# Reading a Mixed Greasy and Charged Helical Site

How does a small protein cover a surface that is oily in one place and charged in the next? That is the problem posed by this target, the DUF6673 domain-containing protein from Thomasclavelia. The binder is a 68-residue minibinder that lays two helices against it. The two chains are:

Target: MSQRKWEYNGLEFEADFEDVNFLENYSKAMHKLSNSCKTMPKDGTDLERIKTLCNYYYEFFDDVFGTGTSITLFENKHNLRLYEEAFISLVNLNETANEQMLARRMSLQPKNRAQRRKNYQ

Starting binder: SEFERLLEEMLEQRRRQYERLKRRKRRFGDPDGNFFYADNLEVVADFIAQLADMLRPARRRRRRRRRR

Co-folded model of the target and the binder:
Amino acid sequence: MSQRKWEYNGLEFEADFEDVNFLENYSKAMHKLSNSCKTMPKDGTDLERIKTLCNYYYEFFDDVFGTGTSITLFENKHNLRLYEEAFISLVNLNETANEQMLARRMSLQPKNRAQRRKNYQ
Amino acid sequence: SEFERLLEEMLEQRRRQYERLKRRKRRFGDPDGNFFYADNLEVVADFIAQLADMLRPARRRRRRRRRR
């Protein structure tokens, strides 16, 4: 219902998964992040690989929400766990928004609502 | 090590997330045009692969390559 904002660590960002422009940014950023992870050099040291993953997350949040987002979220910390937790939080919000959108579609189709009750009983 | 323990926790968390996304996709059938589940699943799977590779690079993959 009020899934137009992502609240994380006391901060708020616009995250409207029903907005076409936001959806395109999110999808493109997710695709870029996936490709980056698939092509990441595997021979690097653990430190190099963590730094690379942090950079991928840095770019991801800036891609989704705009330049400066990652500085606002993470400032001077280069902690992979912090980046991962923020990412998980955003994905969980997307999942919740998907569920709410589906619930609204079901409530606007009375035939589907009645049929759904039979199927669940 | 503490670093390896951190990666193991993150890997477990990602695997739980992946299974939750799969279950939601199955539960809603084949949600038409719901590319969110497909994209989310792909990225989470890619991170699982990266985290797993970091945890076992010398034992699983580097040892195989060195022997060849």

The site is mostly helical. Target residues Met30, Leu33, Phe87, Ile88 and Val91 offer nonpolar surface, while Lys38, Arg81, Glu84, Glu95 and Glu99 bring charge close by. A binder has to bury the first group without leaving the second unanswered.

Every structure and verdict here is a model's computed opinion of the interface, not a laboratory measurement. The starting binder is the first working design, and each mutant is compared with the working design of the moment.

## Glu9→Asn

Can you tell me whether Glu9→Asn, in the binder's first helix, improves or worsens binding to the target?

Result: It is predicted to worsen it, so the working design stays. Glu9 forms a salt bridge with target Arg81. Asparagine has no charge to offer that arginine, which may be the cost. The mutant's own contacts can't be read reliably.

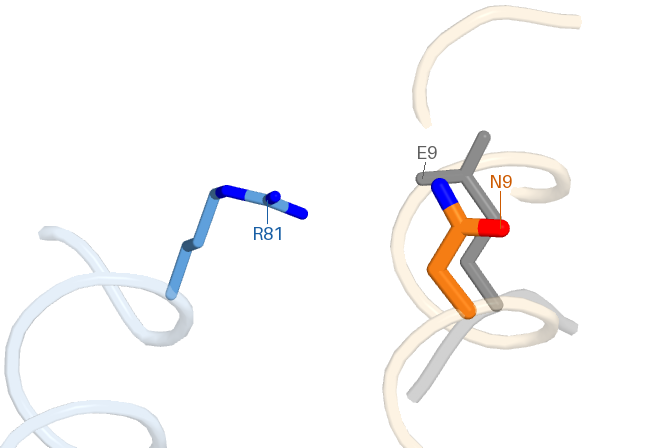
Binder Glu9→Asn beside target Arg81, with the old side chain gray, the new one orange and the target blue. Each close-up shows one of several predicted models, with close polar atoms joined by dashes; the description keeps to bonds found in a majority of the models.

## Asn40→Phe

Explain whether the Asn40→Phe variant, changed in the binder's second helix, gains or loses affinity for the target compared with the working design.

Result: It loses a great deal of predicted affinity, and the substitution is dropped. Asn40 hydrogen-bonds to target Tyr26 and Asn94 and rests against Val91. Phenylalanine is larger and cannot make side-chain hydrogen bonds, so it probably suits this polar spot poorly. No dependable pose shows where it goes.

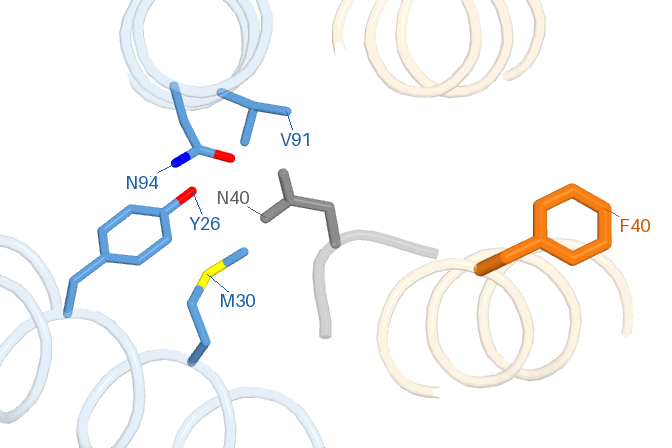
Binder Asn40→Phe laid onto the earlier pose, with target Tyr26, Met30, Val91 and Asn94.

## Val43→Ala

Does Val43→Ala, in the second helix, sacrifice binding strength?

Result: Yes, predicted strength is sacrificed, and valine stays in the working design. Val43 sits against target Met30 and Phe87, both nonpolar. Alanine is also nonpolar but smaller, so it likely fills less of that space. The model gives no trustworthy contacts for the mutant.

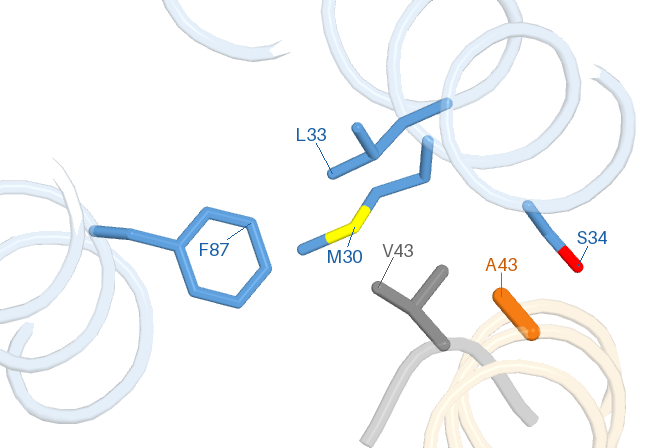
Binder Val43→Ala near target Met30, Leu33, Ser34 and Phe87.

## Phe47→Met with Gln50→Leu

Can you tell me whether Phe47→Met and Gln50→Leu, made together in the second helix, improve or worsen binding to the target?

Result: They are predicted to improve it, and the pair enters the working design. Phe47 touches target Cys37 and Tyr57; Met47 reaches Leu33, Tyr57 and Phe87. Gln50 gives up a hydrogen bond to the backbone of Cys37, while Leu50 covers Cys37 and Met40. More nonpolar contact may explain the gain, but the two substitutions are not separated.

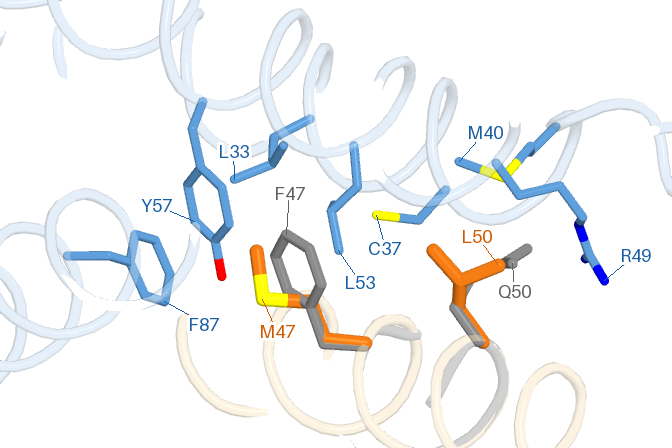
Binder Phe47→Met and Gln50→Leu among target residues including Leu33, Cys37, Met40, Tyr57 and Phe87.

## Phe36→Tyr

Explain whether the Phe36→Tyr variant, changed in the second helix, gains or loses affinity for the target compared with the working design.

Result: Neither; predicted affinity is about the same, and phenylalanine is kept. Both side chains lie against target Asn98. Tyrosine keeps the aromatic ring and adds a hydroxyl, which seems to make little difference here.

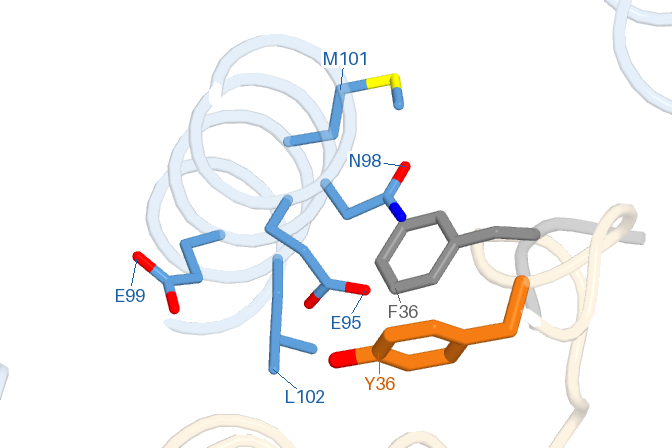
Binder Phe36→Tyr near target Glu95, Asn98, Glu99, Met101 and Leu102.

## Phe35→Ala

Does Phe35→Ala, one position earlier in the second helix, sacrifice binding strength?

Result: No, predicted strength is roughly preserved, though the working design does not change. Phe35 has no lasting target contact in this design, and neither does Ala35. With little at stake directly, a neutral outcome is unsurprising, even though binder Gln13 loses its contact with target Ile88.

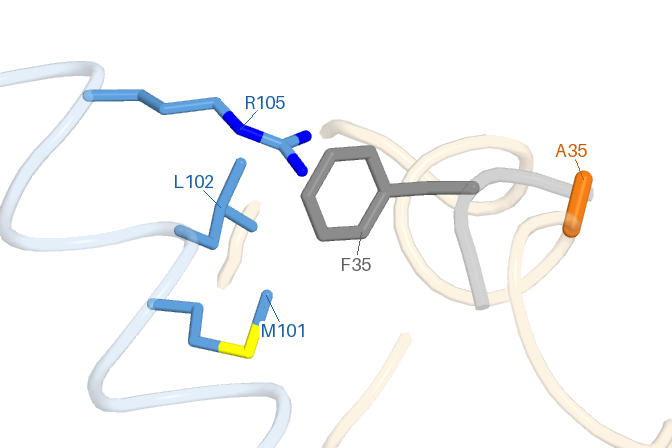
Binder Phe35→Ala, shown with target Met101, Leu102 and Arg105.

## Leu21→Arg with Lys25→Arg

Can you tell me whether Leu21→Arg and Lys25→Arg, together in the first helix, improve or worsen binding to the target?

Result: They are predicted to worsen it badly, and both are rejected. Leu21 contacts target Val91 and Glu95; Lys25 has no steady partner. Arginine at 21 puts a charge where a nonpolar side chain met Val91, a plausible problem, but the pair is never split. The mutant's pose is too uncertain to interpret.

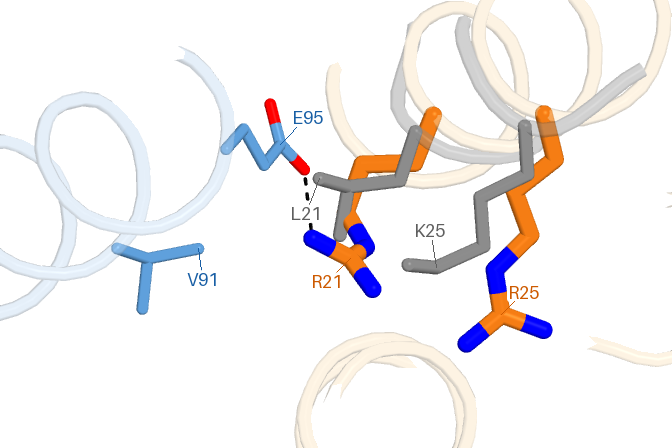
Binder Leu21→Arg and Lys25→Arg near target Val91 and Glu95.

## Arg24→Met

Explain whether the Arg24→Met variant, changed in the first helix, gains or loses affinity for the target compared with the working design.

Result: It loses predicted affinity, so Arg24 remains. The arginine contacts target Glu95, hydrogen-bonds to Thr96 and forms a salt bridge with Glu99. Met24 keeps only a packing contact with Glu99. An uncharged side chain cannot answer these acids, which likely matters more than the salt bridge binder Arg20 gains with Glu95.

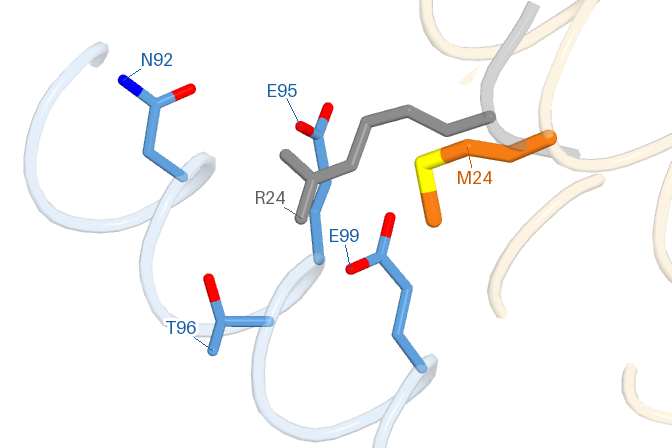
Binder Arg24→Met near target Asn92, Glu95, Thr96 and Glu99.

## Leu6→Met with Phe36→Tyr

Does combining Leu6→Met in the first helix with Phe36→Tyr in the second sacrifice binding strength?

Result: No, predicted strength is about level, and the working design is unchanged. Leu6 has no steady target contact, and Met6 only grazes Leu80. Tyr36 holds Asn98 and adds Leu23 and Met101, yet the extra contacts bring no visible benefit. Both substitutions preserve the broad character of the side chain, which may be why little changes.

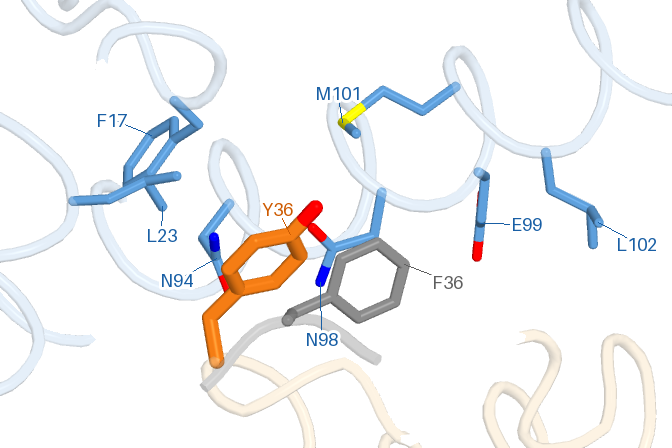
Binder Phe36→Tyr from this double mutant, near target residues including Leu23, Asn98 and Met101.

## Gln17→Ala with Lys25→Tyr

Can you tell me whether Gln17→Ala and Lys25→Tyr, both in the first helix, improve or worsen binding to the target?

Result: They are predicted to worsen it severely, and neither is carried forward. Gln17 makes only light contact with target Phe87, Ile88 and Val91, while Lys25 has no steady contact. Such modest losses do not explain so large a drop, and the mutant's pose is too unclear to help.

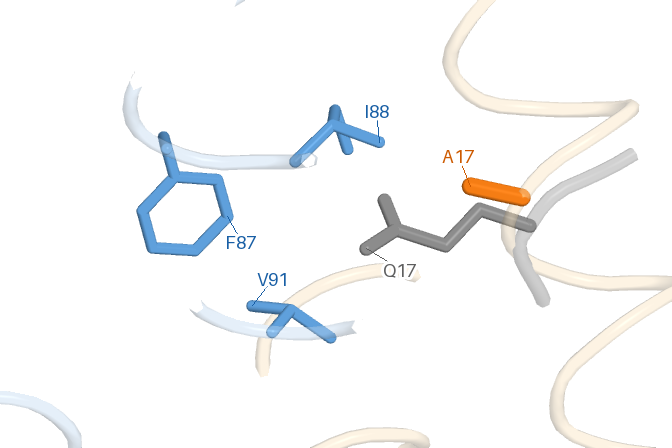
Binder Gln17→Ala near target Phe87, Ile88 and Val91.

## Glu42→Asp with Arg61→Ala

Explain whether the variant with Glu42→Asp and Arg61→Ala, both in the second helix, gains or loses affinity for the target compared with the working design.

Result: Neither; predicted affinity is about the same, and the original residues stay. Glu42 has a salt bridge with target Lys38, but Asp42 holds no steady contact, perhaps because its side chain is shorter. Arg61 touches nothing consistently before or after the change. The contacts do not show why losing the salt bridge costs so little.

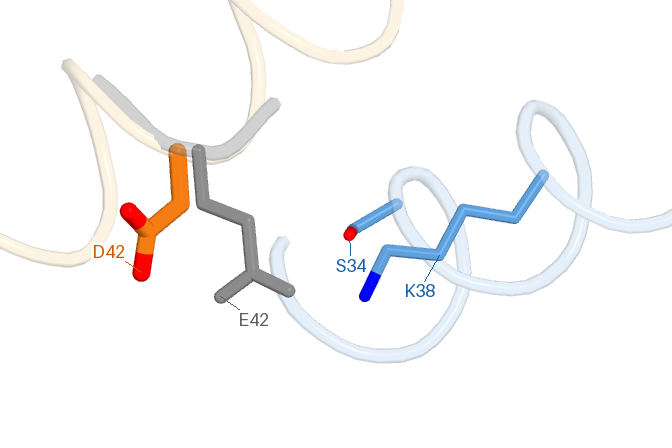
Binder Glu42→Asp near target Ser34 and Lys38.

## Arg14→Met

Does Arg14→Met, in the first helix, sacrifice binding strength?

Result: No, predicted strength improves by a large margin, and Met14 joins the working design. Arg14 has a salt bridge with target Glu84, a hydrogen bond to Tyr57 and contact with Ile88. Met14 gives up the polar links but covers Glu84, Phe87 and Ile88. A nonpolar side chain probably suits Phe87 and Ile88 better than a charged one.

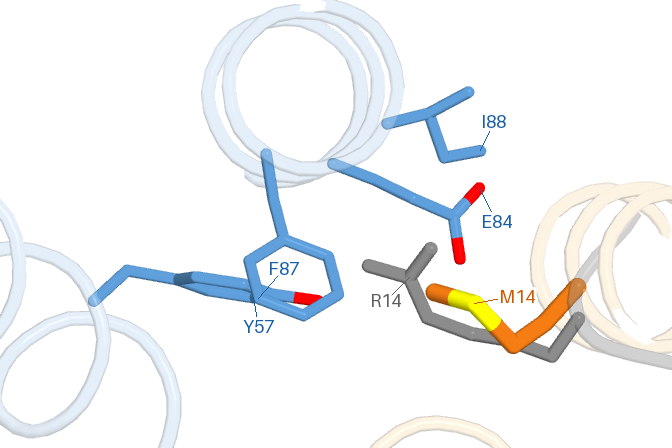
Binder Arg14→Met near target Tyr57, Glu84, Phe87 and Ile88.

## Gln17→Ala

Can you tell me whether Gln17→Ala alone, now tested beside Met14, improves or worsens binding to the target?

Result: Neither; it looks neutral in the prediction, and glutamine is retained. Gln17 touches target Ile88 and hydrogen-bonds to Asn92. Ala17 keeps the first contact and loses the second, so that hydrogen bond seems to contribute little.

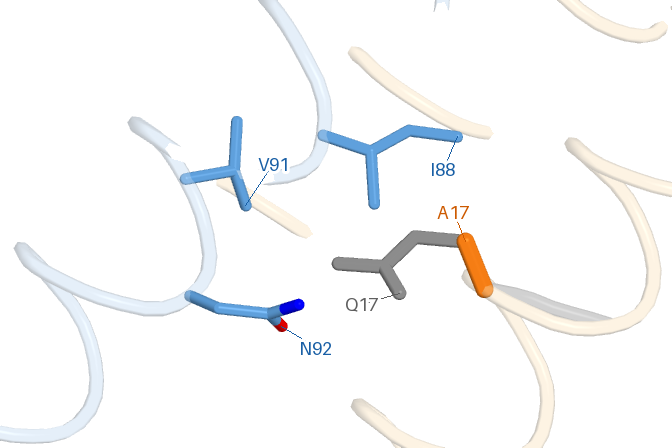
Binder Gln17→Ala near target Ile88, Val91 and Asn92.

## Gln17→Asn with Leu50→Ala

Explain whether the variant with Gln17→Asn in the first helix and Leu50→Ala in the second gains or loses affinity for the target compared with the working design.

Result: It loses predicted affinity, and both substitutions are dropped. Asn17 keeps Ile88 but not the hydrogen bond to Asn92. Leu50 covers target Cys37 and Met40, whereas Ala50 reaches only Cys37. The smaller nonpolar side chain at 50 may contribute to the loss, though the pair leaves this unproven.

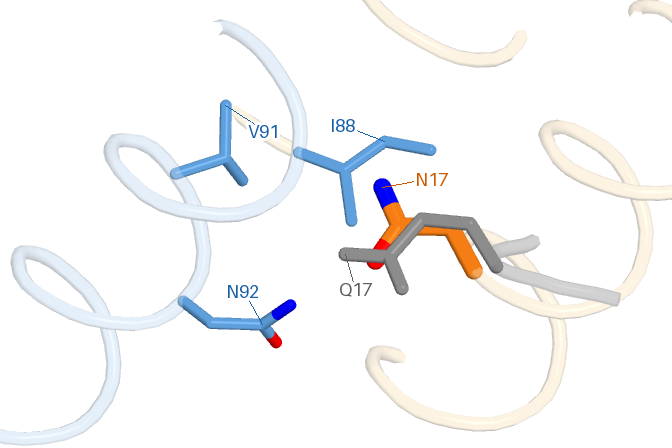
Binder Gln17→Asn near target Ile88, Val91 and Asn92.

## Arg24→Lys

Does Arg24→Lys, in the first helix, sacrifice binding strength?

Result: Yes, predicted strength is sacrificed, and arginine stays. Lys24 preserves the positive charge and the salt bridge with target Glu99, but loses contact with Glu95 and the hydrogen bond to Thr96. Charge alone therefore seems insufficient; arginine's greater hydrogen-bonding capacity may help.

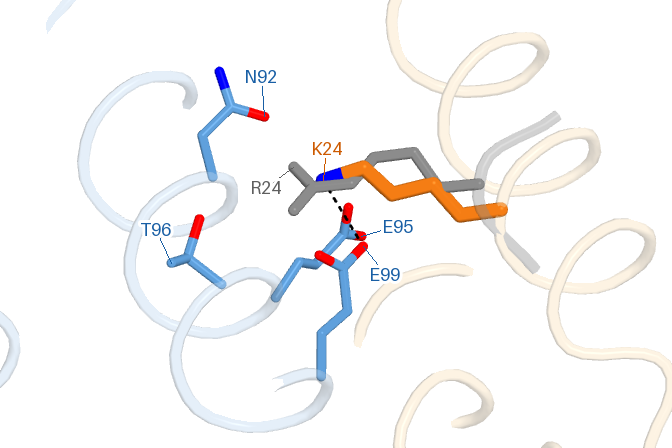
Binder Arg24→Lys near target Asn92, Glu95, Thr96 and Glu99.

## Met10→Gly with Asp32→Leu

Can you tell me whether Met10→Gly in the first helix and Asp32→Leu at the second improve or worsen binding to the target?

Result: They are predicted to improve it, and both enter the working design. Met10 covers target Leu80 and Glu84, while Gly10 barely meets Glu84. Asp32 has no steady contact, and Leu32 only brushes Arg105. These direct contacts do not explain the gain, nor can it be assigned to either substitution. Elsewhere, binder Leu7 gains contact with Ile50.

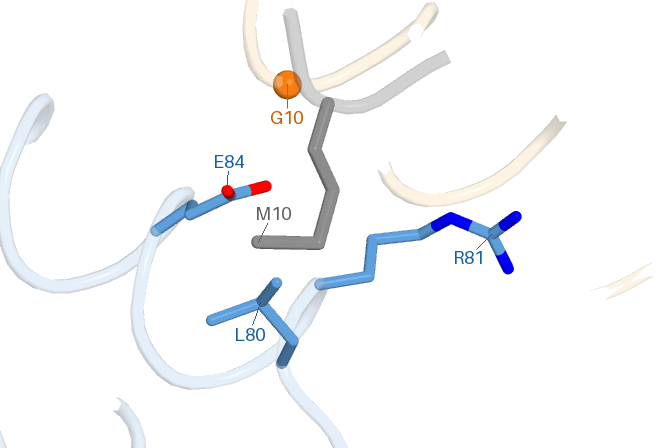
Binder Met10→Gly near target Leu80, Arg81 and Glu84.

## Phe36→Ser with Tyr37→Ser

Explain whether the variant with Phe36→Ser and Tyr37→Ser, neighbors in the second helix, gains or loses affinity for the target compared with the working design.

Result: It loses predicted affinity, and both aromatics stay. Phe36 covers target Asn98 and Met101; Ser36 touches Tyr26 and hydrogen-bonds to Asn94 and Asn98. Tyr37 lies against Glu95 and Asn98, and Ser37 hydrogen-bonds to both. The new hydrogen bonds apparently do not repay the lost aromatic surface, though the two positions are not separated.

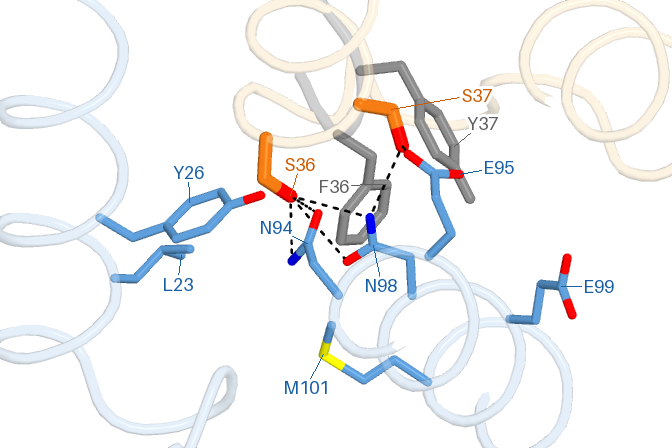
Binder Phe36→Ser and Tyr37→Ser near target residues including Tyr26, Asn94, Glu95, Asn98 and Met101.

## Leu7→Ile with Phe36→Ser

Does combining Leu7→Ile in the first helix with Phe36→Ser in the second sacrifice binding strength?

Result: Yes, predicted strength is sacrificed, and the working design stands. Leu7 and Ile7 both contact target Ile50. Phe36 covers Asn98 and Met101, but Ser36 scarcely reaches Asn98. The small polar serine is a likely contributor, although the pairing leaves some doubt.

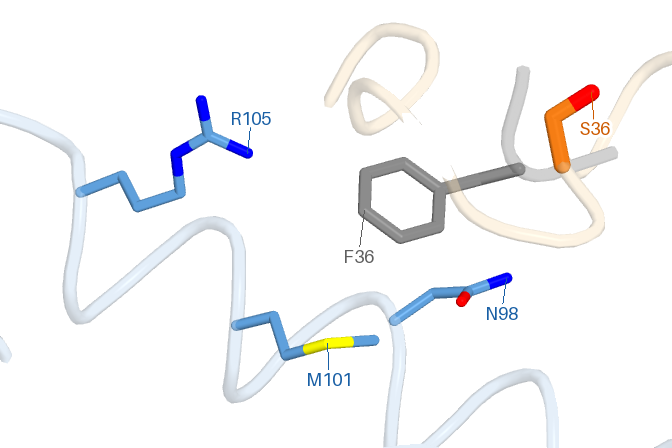
Binder Phe36→Ser near target Asn98, Met101 and Arg105.

## The resulting design

The best predicted design carries Met10→Gly, Arg14→Met, Asp32→Leu, Phe47→Met and Gln50→Leu. It is ranked far ahead of the starting binder, with a confidently modelled interface.

Final binder: SEFERLLEEGLEQMRRQYERLKRRKRRFGDPLGNFFYADNLEVVADMIALLADMLRPARRRRRRRRRR

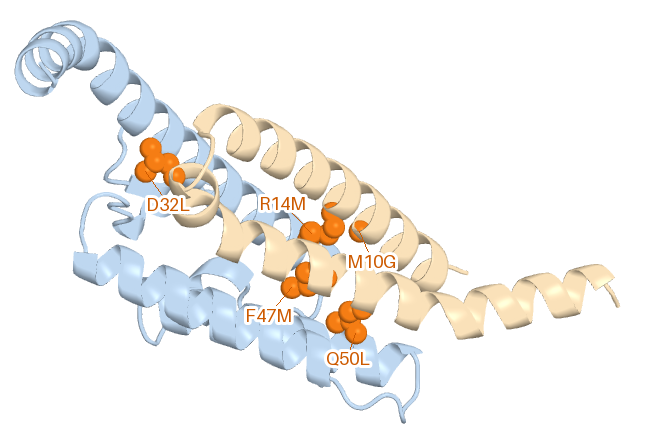
The whole final complex, with the target pale blue, the binder pale orange and the side chains that differ from the start as orange spheres.

## What this target wants from a binder

The predictions favor nonpolar side chains facing the target's oily patches. Methionine at 14 is the clearest case, meeting Glu84 and Ile88 in the final model. Valine at 43 is preferred to alanine. Methionine at 47 and leucine at 50 look favorable as a pair, and leucine at 21 appears worth keeping, though its arginine replacement was tested only alongside another change.

Charge and polarity matter at particular places. Glu9 suits Arg81 better than asparagine does. Arg24 serves the Glu95 and Glu99 region better than either methionine or lysine. Asn40 answers Tyr26 and Asn94, where phenylalanine is strongly disfavored.

At 36, an aromatic side chain seems wise: tyrosine is tolerated, while serine appears only in losing pairs. Position 17 tolerates alanine beside Met14, and position 35 tolerates it too. The benefit of Gly10 with Leu32 remains unexplained, so it is a weak basis for a general rule.

What to avoid, then, is trimming nonpolar side chains that fill space, removing charge opposite Arg81 or the Glu95 and Glu99 pair, and assuming that every salt bridge is worth keeping. Arg14 had one, and the predictions favor its loss.